An antibody Fv against the helical face of MJ1511

The surface this antibody covers lies toward the C-terminal end of MJ1511, an uncharacterized protein from Methanocaldococcus jannaschii. It is mostly helical, with a patch of hydrophobic side chains bordered by charged and polar residues, a short loop and the tail of the chain. The binder is an Fv, with residues numbered sequentially along each chain rather than by an antibody convention. All structures here are computed, and every statement about binding is a prediction from a modelled interface, not a measurement.

Target sequence: MAEFVPAETIEVVKKNCPEFYEAVANLQKEVFSGKKLDEKMQRLVLLAVVATLGDEKAVKRQTKKLMEMGATIEEIQDVMKVVYIGAGMPRFIKAVEAILEVAGDQC

Starting design: VH: QITLKESGPTLVKPTQTLTLTCTFSGFSLATSNMLVSWIRQPPGKALEWLALILGFFFNHNNPSLKSRLTVTKDTSKNQVVLTMTNMDPVDTATYYCARKEGKKGFLYWGQGTLVTVSS VL: DIQMTQSPSSLSTSVGDRVTITCRASQGISNKLAWYQQKPGKAPKLLIYEASSLQSGVASRFSGSGSGTDFTFTISSLQPEDVATYFCQQGYKQTYTFGQGTKLEIK

Predicted complex (target, then binder):
């Protein structure tokens, strides 16, 4: 069961708002349970979503997690093609730059 | 064991296009993520990074040379190819391919190939 | 982009002496600095990565330190086989710049 590990900000929320943190943690465990789409596929979908939003930190975090799970650069490349079609060139370029920055340390 | 080997011409005339190939052994480009870079060293001078490639979208060239460089990956031949247009005598250098190993930088290098550009 | 200023450019000293070489980055690069040894006609050999981590199989007389912009490479006791050119390389955010090198010779 994969856990959507929160950023530094979320650790502050855990300390100061433990009931809210617990609810979010439980939701993340259920989301990534992989009932029909396995966790790798779900995280590839999440990568497209955060790339479309322009959240560079989230793009880097999901890329690192995906490569730790064995995702190939070709799988991530296919996701970026969808981001280009759905979100256009500016979001695509920023995501590609962020992915390369973190992926180079994972190889 | 992972090894890299550069191949291509050793003598090129000014204005010609240089094509160099880096061939990998002990590892598969088709099934592995691998960040490969081309790096050159003019005789007696500093190393200069030329380009890197991880995937079709995941590459970039040294901005000082950007329009002259193309780097491609051929997974069926287990090769990475550098193409450099409009060669000039100042491009005379030993050309290396190198692989980045995680956070370590360039751990694996080819032996290098000297390319001389002259009439 | 990121310039690396290495000093000295050459150094001639005696076997057994302590050798110190420095690199300064034009902007902060965290610990993303590597040190290489290059002998004539050979490809560079990685000695130190992430500023201070010794690569496997490299003699313990080699060390590195620093973070941010100022970095130091040290040979604690120079040996005859250490005659070579040494250089740093920054690798911040998958960009790469090499120092111009320090040619090390024995008197």
């Amino acid at each position: 069961m994969a856990e959507f590990v929160p950023a530094e900000t979320i650790e502050v929320v855990k300390k100061n708002c433990p009931e809210f943190y617990e609810a979010v943690a439980n939701l993340q465990k259920e989301v990534f349970s992989g009932k029909k789409l396995d966790e790798k596929m779900q995280r590839l979908v999440l990568l497209a979503v955060v790339a479309t939003l322009g959240d560079e930190k989230a793009v880097k975090r999901q890329t690192k997690k995906l490569m730790e799970m064995g995702a190939t650069i070709e799988e991530i490349q296919d996701v970026m093609k969808v981001v280009y079609i759905g979100a256009g060139m500016p979001r695509f370029i920023k995501a590609v730059e962020a992915i390369l920055e973190v992926a180079g340390d994972q190889c | 064991q992972i090894t890299l080997k550069e191949s291509g011409p050793t003598l090129v005339k000014p204005t010609q296009t240089l094509t160099l190939t880096c061939t990998f052994s002990g590892f598969s480009l088709a099934t592995s993520n691998m960040l490969v870079s081309w790096i050159r060293q003019p005789p007696g001078k500093a190393l200069e990074w030329l380009a890197l490639i991880l995937g079709f979208f995941f590459n970039h060239n040294n901005p000082s040379l950007k329009s002259r460089l193309t780097v491609t990956k051929d997974t069926s031949k287990n090769q990475v190819v550098l193409t450099m247009t409009n060669m000039d005598p100042v491009d005379t250098a030993t050309y290396y391919c190198a692989r980045k190993e995680g956070k370590k930088g360039f751990l694996y290098w080819g032996q290098g190939t000297l390319v001389t550009v002259s009439s | 982009d990121i310039q690396m200023t290495q000093s000295p450019s050459s150094l001639s000293t005696s076997v057994g002496d302590r050798v110190t070489i420095t690199c300064r980055a034009s902007q902060g690069i965290s610990n993303k600095l590597a040190w290489y040894q290059q002998k004539p006609g050979k490809a560079p050999k990685l000695l130190i990565y992430e500023a201070s981590s010794l690569q496997s199989g490299v003699a313990s007389r080699f060390s590195g330190s620093g973070s941010g912009t100022d970095f130091t490479f040290t040979i604690s006791s120079l040996q005859p086989e250490d005659v070579a050119t040494y250089f740093c390389q920054q690798g911040y955010k998958q960009t790469y710049t090499f120092g111009q090198g320090t040619k090390l010779e024995i008197k």

In the starting model, heavy Leu52, Leu54, Phe57 and Phe58 of CDR-H2 lie across the helices, and heavy Asn33 meets the short loop. Heavy Lys100 and light Lys32 form salt bridges with target Asp105, while heavy Lys73, in the framework, pairs with target Glu74. Each variant is made from the best design so far and compared with it.

After heavy F58T, predicted binding is greatly reduced. Phe58 sits among target Ile73, Ile76, Gln77, Val96, Ile99 and Leu100, an almost wholly aliphatic setting. The threonine variant yields no reliable pose, but a small polar side chain would presumably leave much of that space empty.

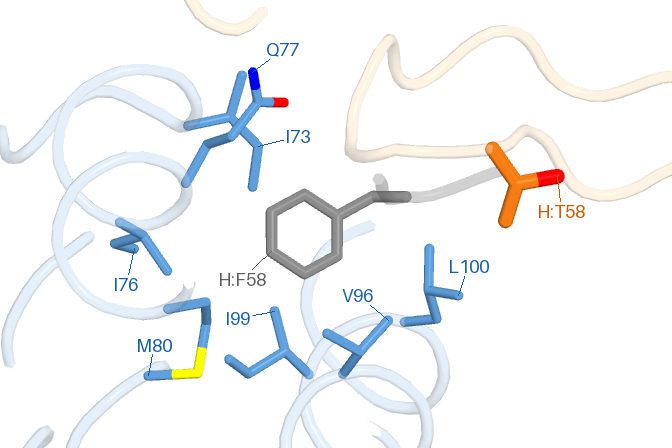
Heavy F58T, with the old side chain in gray, the new one in orange and target residues, including Ile73, Ile76, Val96 and Leu100, in blue. These views use one predicted model apiece and draw its polar contacts as dashes; only those that persist from model to model count as bonds in the text.

The heavy F57Y variant is predicted to bind far more weakly. Phe57 rests against target Gln77, Met80, Lys81, Phe92 and Val96. Tyrosine adds only a hydroxyl, yet the complex can no longer be placed with confidence. The likely reading is that the ring tip has no room for an extra atom, or no partner for a polar one.

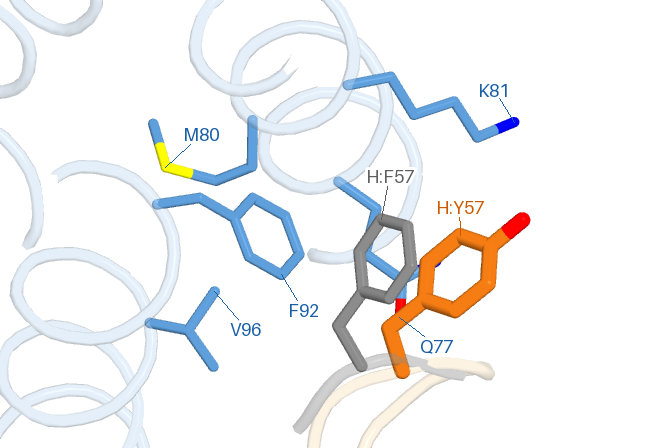
Heavy F57Y with target Gln77, Met80, Lys81, Phe92 and Val96.

The next variant combines heavy F56I and H60K, and is modelled as the stronger binder. Ile56 keeps the hydrogen bond from its backbone to target Gln77 and also nestles against that residue. Lys60 lies along target Leu100, which histidine only grazed, plausibly using the aliphatic part of its side chain. Heavy Phe57 loses its backbone hydrogen bond to Gln77. The credit cannot be divided between the edits, and both are carried forward.

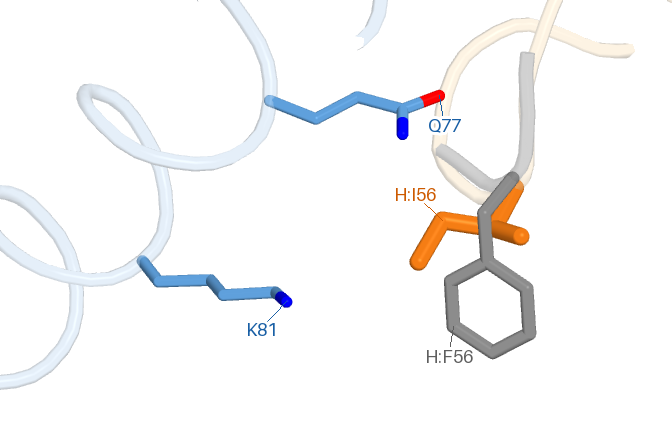
Heavy F56I with target Gln77 and Lys81.

Relative to the best design so far, heavy I56D makes the predicted interaction neither stronger nor weaker. Aspartate keeps the existing contacts with target Gln77 and adds a hydrogen bond to it. Meanwhile heavy Asn33 loses its hold on target Met67, Ala71 and Thr72, which may offset the gain. Isoleucine stays.

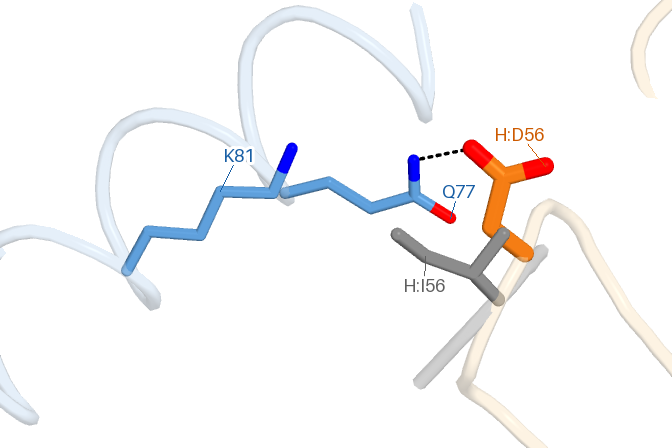
Heavy I56D with target Gln77 and Lys81.

With heavy M34V, computed binding improves slightly. This CDR-H1 position only brushes target Cys107, whether as methionine or valine, so the contacts do not explain the gain. The compact, branched side chain might support the loop better. The edit is kept.

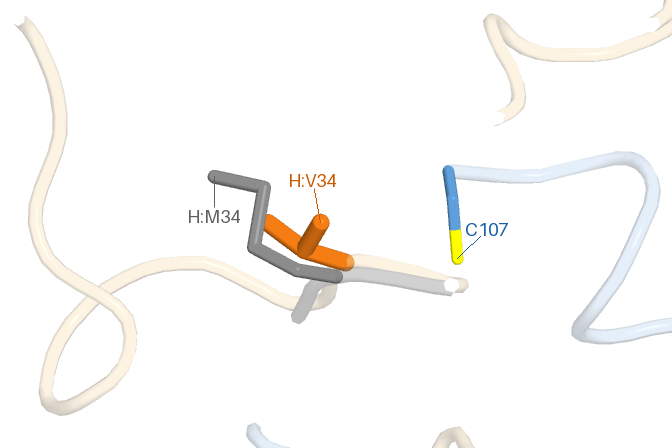
Heavy M34V with target Cys107.

All told, the variant with heavy N33H and F58I is expected to bind more weakly. His33 keeps the hydrogen bond to the backbone of target Ala71 but loses the one to Ile73. Ile58 still reaches target Val96, Ile99 and Leu100 and gains a backbone hydrogen bond to Gln77, but it no longer touches Ile73 or Ile76. Other contacts shift in both directions. Either poorer bonding at the loop or a less complete fill of the hydrophobic patch could be responsible, and neither edit is kept.

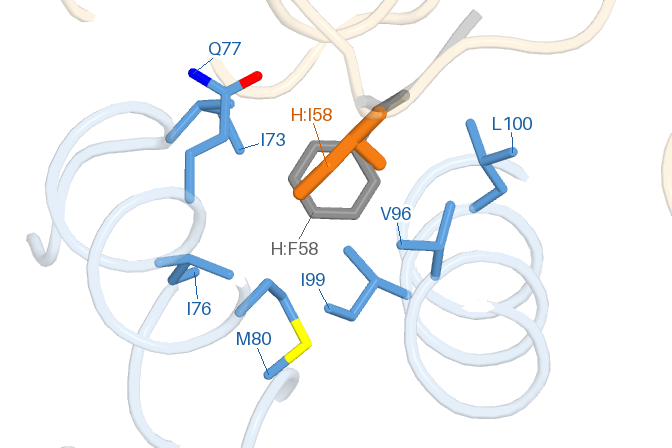
Heavy F58I with target residues including Ile73, Ile76, Gln77, Val96 and Leu100.

Pairing heavy F58W with light Q94A gives a much weaker predicted binder. There is no dependable pose to inspect. Tryptophan may be too bulky for the space phenylalanine fills, while alanine cannot make the side-chain hydrogen bonds that light Gln94, in CDR-L3, offers to target Asp105 and the backbone of Glu101. The effects cannot be separated, and both edits are dropped.

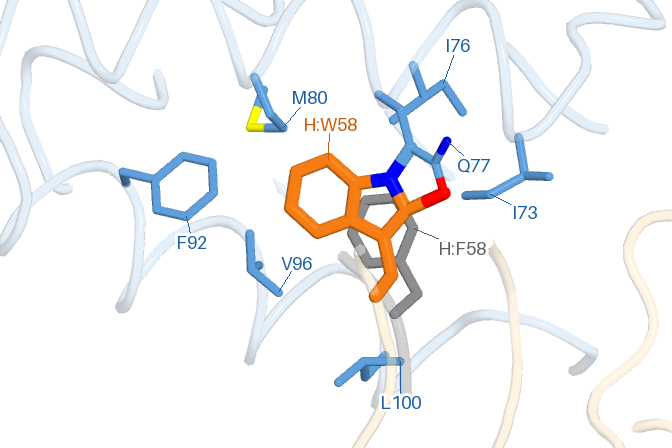
Heavy F58W with target residues including Ile73, Ile76, Met80, Phe92 and Val96.

Heavy I56D, now made in the design carrying heavy Val34, weakens the predicted interaction. Aspartate again adds a hydrogen bond to target Gln77, and heavy Phe57 regains its backbone bond there. However, heavy Leu54 parts from target Cys107, Phe57 from target Met80 and Phe58 from target Ile76. The polar gains seem not to repay the lost packing. The same edit can evidently fare differently in closely related designs, and Ile56 remains.

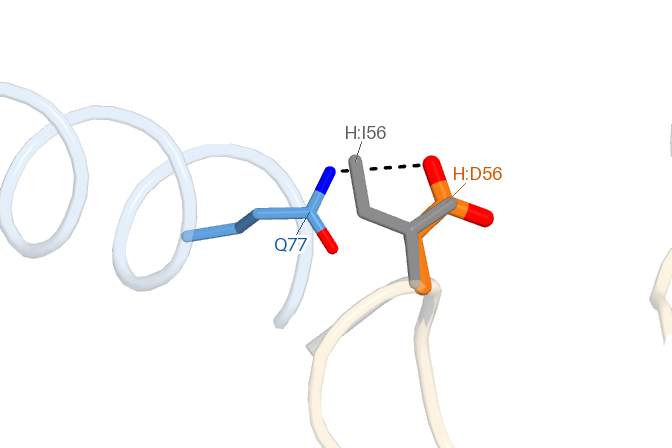
Heavy I56D with target Gln77.

After heavy K104R, predicted binding is essentially unchanged. Neither lysine nor arginine at this CDR-H3 position makes a lasting contact with the target, and the charge is preserved. Heavy Ile56 loses its packing against target Gln77, and heavy Lys73 its salt bridge to target Glu74, at no evident cost. Lysine is retained.

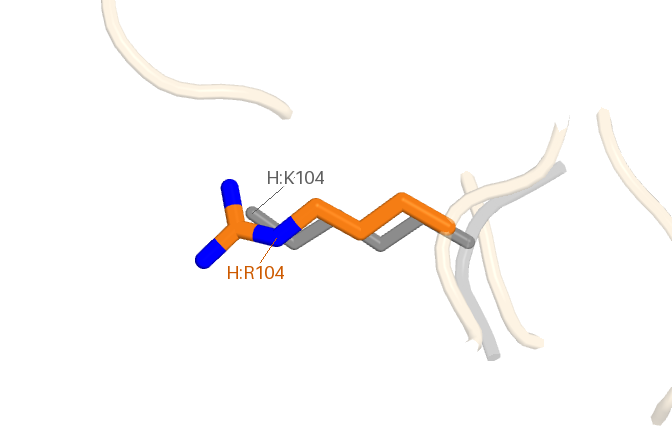
Heavy K104R, with no target residue near enough to be drawn.

The heavy N33Y variant binds far more weakly in the model. Asn33 touches target Met67 and Thr72 and hydrogen bonds to the backbone of Ala71 and Ile73. Tyrosine keeps these contacts, adds a bond to the Thr72 backbone and extends to target Ile76, Ala103 and Cys107. But heavy Leu54 loses Ala103 and Cys107, and heavy Phe58 loses target Leu100. The large ring appears to win its contacts by displacing CDR-H2, so a residue can look better while the whole interface suffers. Asparagine stays.

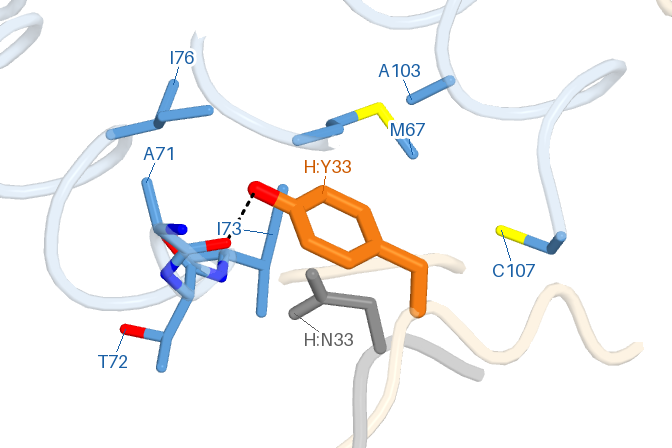
Heavy N33Y with target Met67, Ala71, Thr72, Ile73, Ile76, Ala103 and Cys107.

Built from the same design, heavy L35E is the weaker binder by prediction. Leu35, in CDR-H1, lies against target Gly104, whereas glutamate scarcely reaches it. Heavy Leu54 also loses target Ala103 and Cys107, and heavy Ile56 its packing against target Gln77. A carboxylate probably suits this spot poorly, since it replaces a nonpolar contact right beside the acidic target Asp105. The edit is dropped.

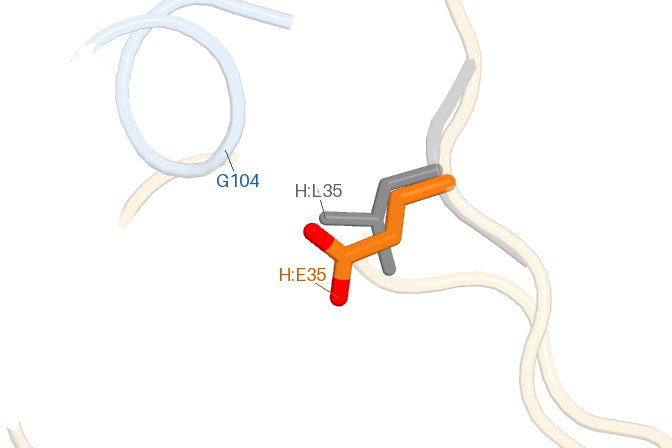
Heavy L35E with target Gly104.

Together, heavy L35M and I56E leave the computed interaction about as strong as before. Methionine preserves the contact with target Gly104, consistent with a preference for a nonpolar side chain there. Glu56 adds a hydrogen bond to target Gln77, as does the backbone of heavy Phe57. Against that, heavy Leu52 and Leu54 lose target Leu100, and Leu54 also loses Ala103. Gains and losses may cancel, and neither edit is adopted.

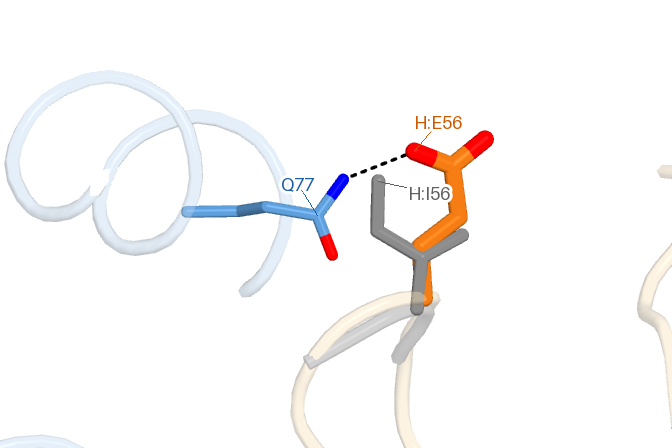
Heavy I56E with target Gln77.

With heavy N59K, predicted binding improves. Both asparagine and lysine at this CDR-H2 position make only glancing contact with target Leu100, so direct contacts offer no explanation. An added positive charge could complement target acids such as Glu101 and Asp105 from a distance, though no new salt bridge appears. Lys59 is carried forward.

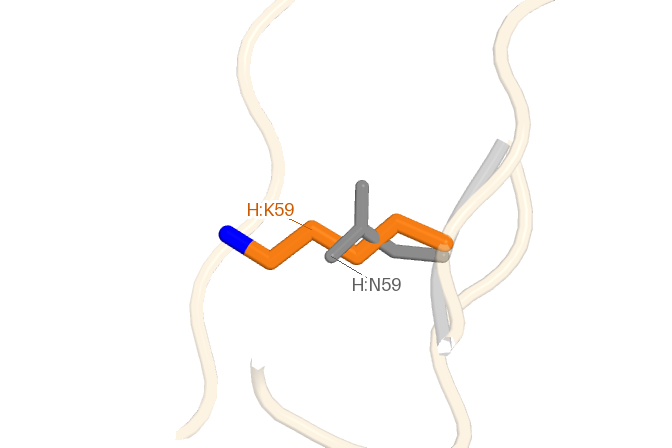
Heavy N59K, with no target residue near enough to be drawn.

The variant with heavy L54M and light Q94M is expected to bind about the same. Met54 keeps target Ile73, Ala103 and Cys107 but gives up Leu100. Light Met94 still lies against target Leu100, Glu101 and Gly104, without the hydrogen bonds glutamine made. Heavy Leu35 also loses target Gly104, and heavy Phe57 loses target Met80. This suggests that the Gln94 hydrogen bonds are dispensable, although one edit could be masking the other. Neither is kept.

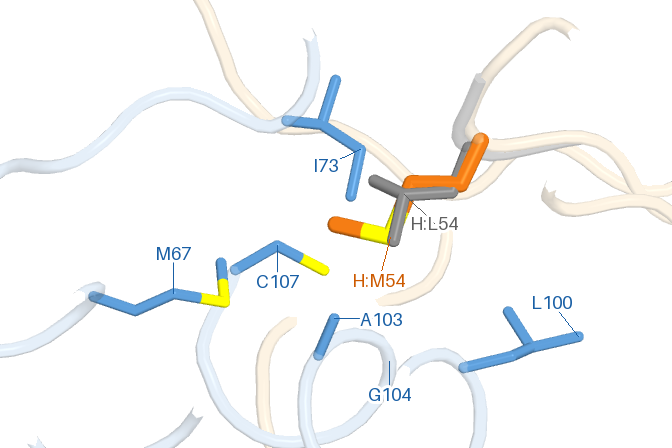
Heavy L54M with target residues including Ile73, Leu100, Ala103 and Cys107.

Combining heavy F57L and K103R produces a weaker predicted binder. Leu57 retains target Gln77 and Phe92 and makes a backbone hydrogen bond to Gln77, but falls short of Met80, Lys81 and Val96. Heavy Phe58 loses target Ile76 as well. In CDR-H3, Arg103 leans on target Asp105 just as lysine did. The missing ring is the likelier cause, though the pairing does not prove it, and both edits are dropped.

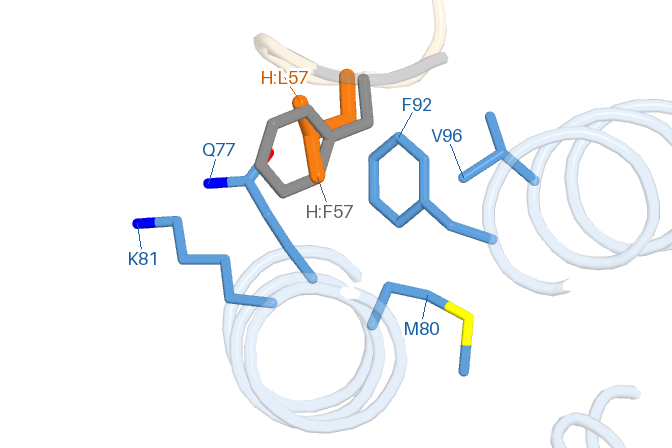
Heavy F57L with target Gln77, Met80, Lys81, Phe92 and Val96.

The best design overall carries heavy M34V, F56I, N59K and H60K, with the light chain unchanged. Its predicted binding is far better than that of the start, and its interface is modelled with moderate confidence.

Final design: VH: QITLKESGPTLVKPTQTLTLTCTFSGFSLATSNVLVSWIRQPPGKALEWLALILGIFFKKNNPSLKSRLTVTKDTSKNQVVLTMTNMDPVDTATYYCARKEGKKGFLYWGQGTLVTVSS VL: DIQMTQSPSSLSTSVGDRVTITCRASQGISNKLAWYQQKPGKAPKLLIYEASSLQSGVASRFSGSGSGTDFTFTISSLQPEDVATYFCQQGYKQTYTFGQGTKLEIK

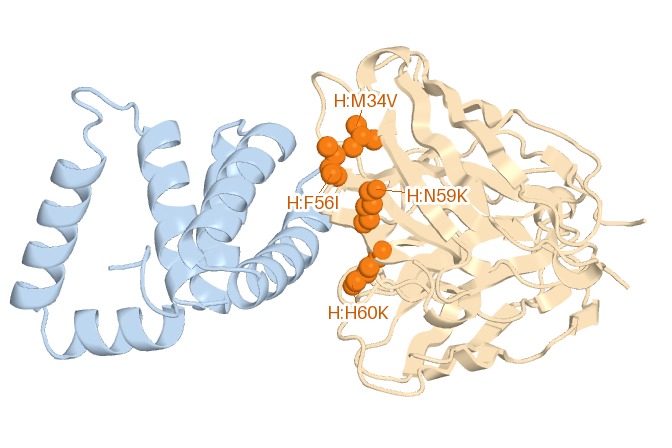
The final complex, with the target in pale blue, the binder in pale orange and the side chains that differ from the start as orange spheres.

What the predictions favor against this target is a hydrophobic CDR-H2 centred on phenylalanines at heavy 57 and 58. The first covers target Met80, Phe92 and Val96, and the second spans target Ile73, Ile76, Ile99 and Leu100. Every variant that alters either ring fares worse, with F57Y and F58T each enough to do so alone. Around them, the models favor a small hydrogen-bonding asparagine at heavy 33 for the target backbone at Ala71 and Ile73, and leucine, or perhaps methionine, at heavy 35 and 54.

At the margins, they favor heavy Ile56 together with Lys60, lysine at heavy 59 and, slightly, valine at heavy 34, the last two for reasons the contacts do not reveal. Heavy Lys100 and light Lys32 pair with target Asp105 in the final model, though no variant tests them. The things to avoid are a polar group or a change of size at the two phenylalanines, a bulky ring at heavy 33, an acid at heavy 35, and extra hydrogen bonds that come at the expense of hydrophobic packing.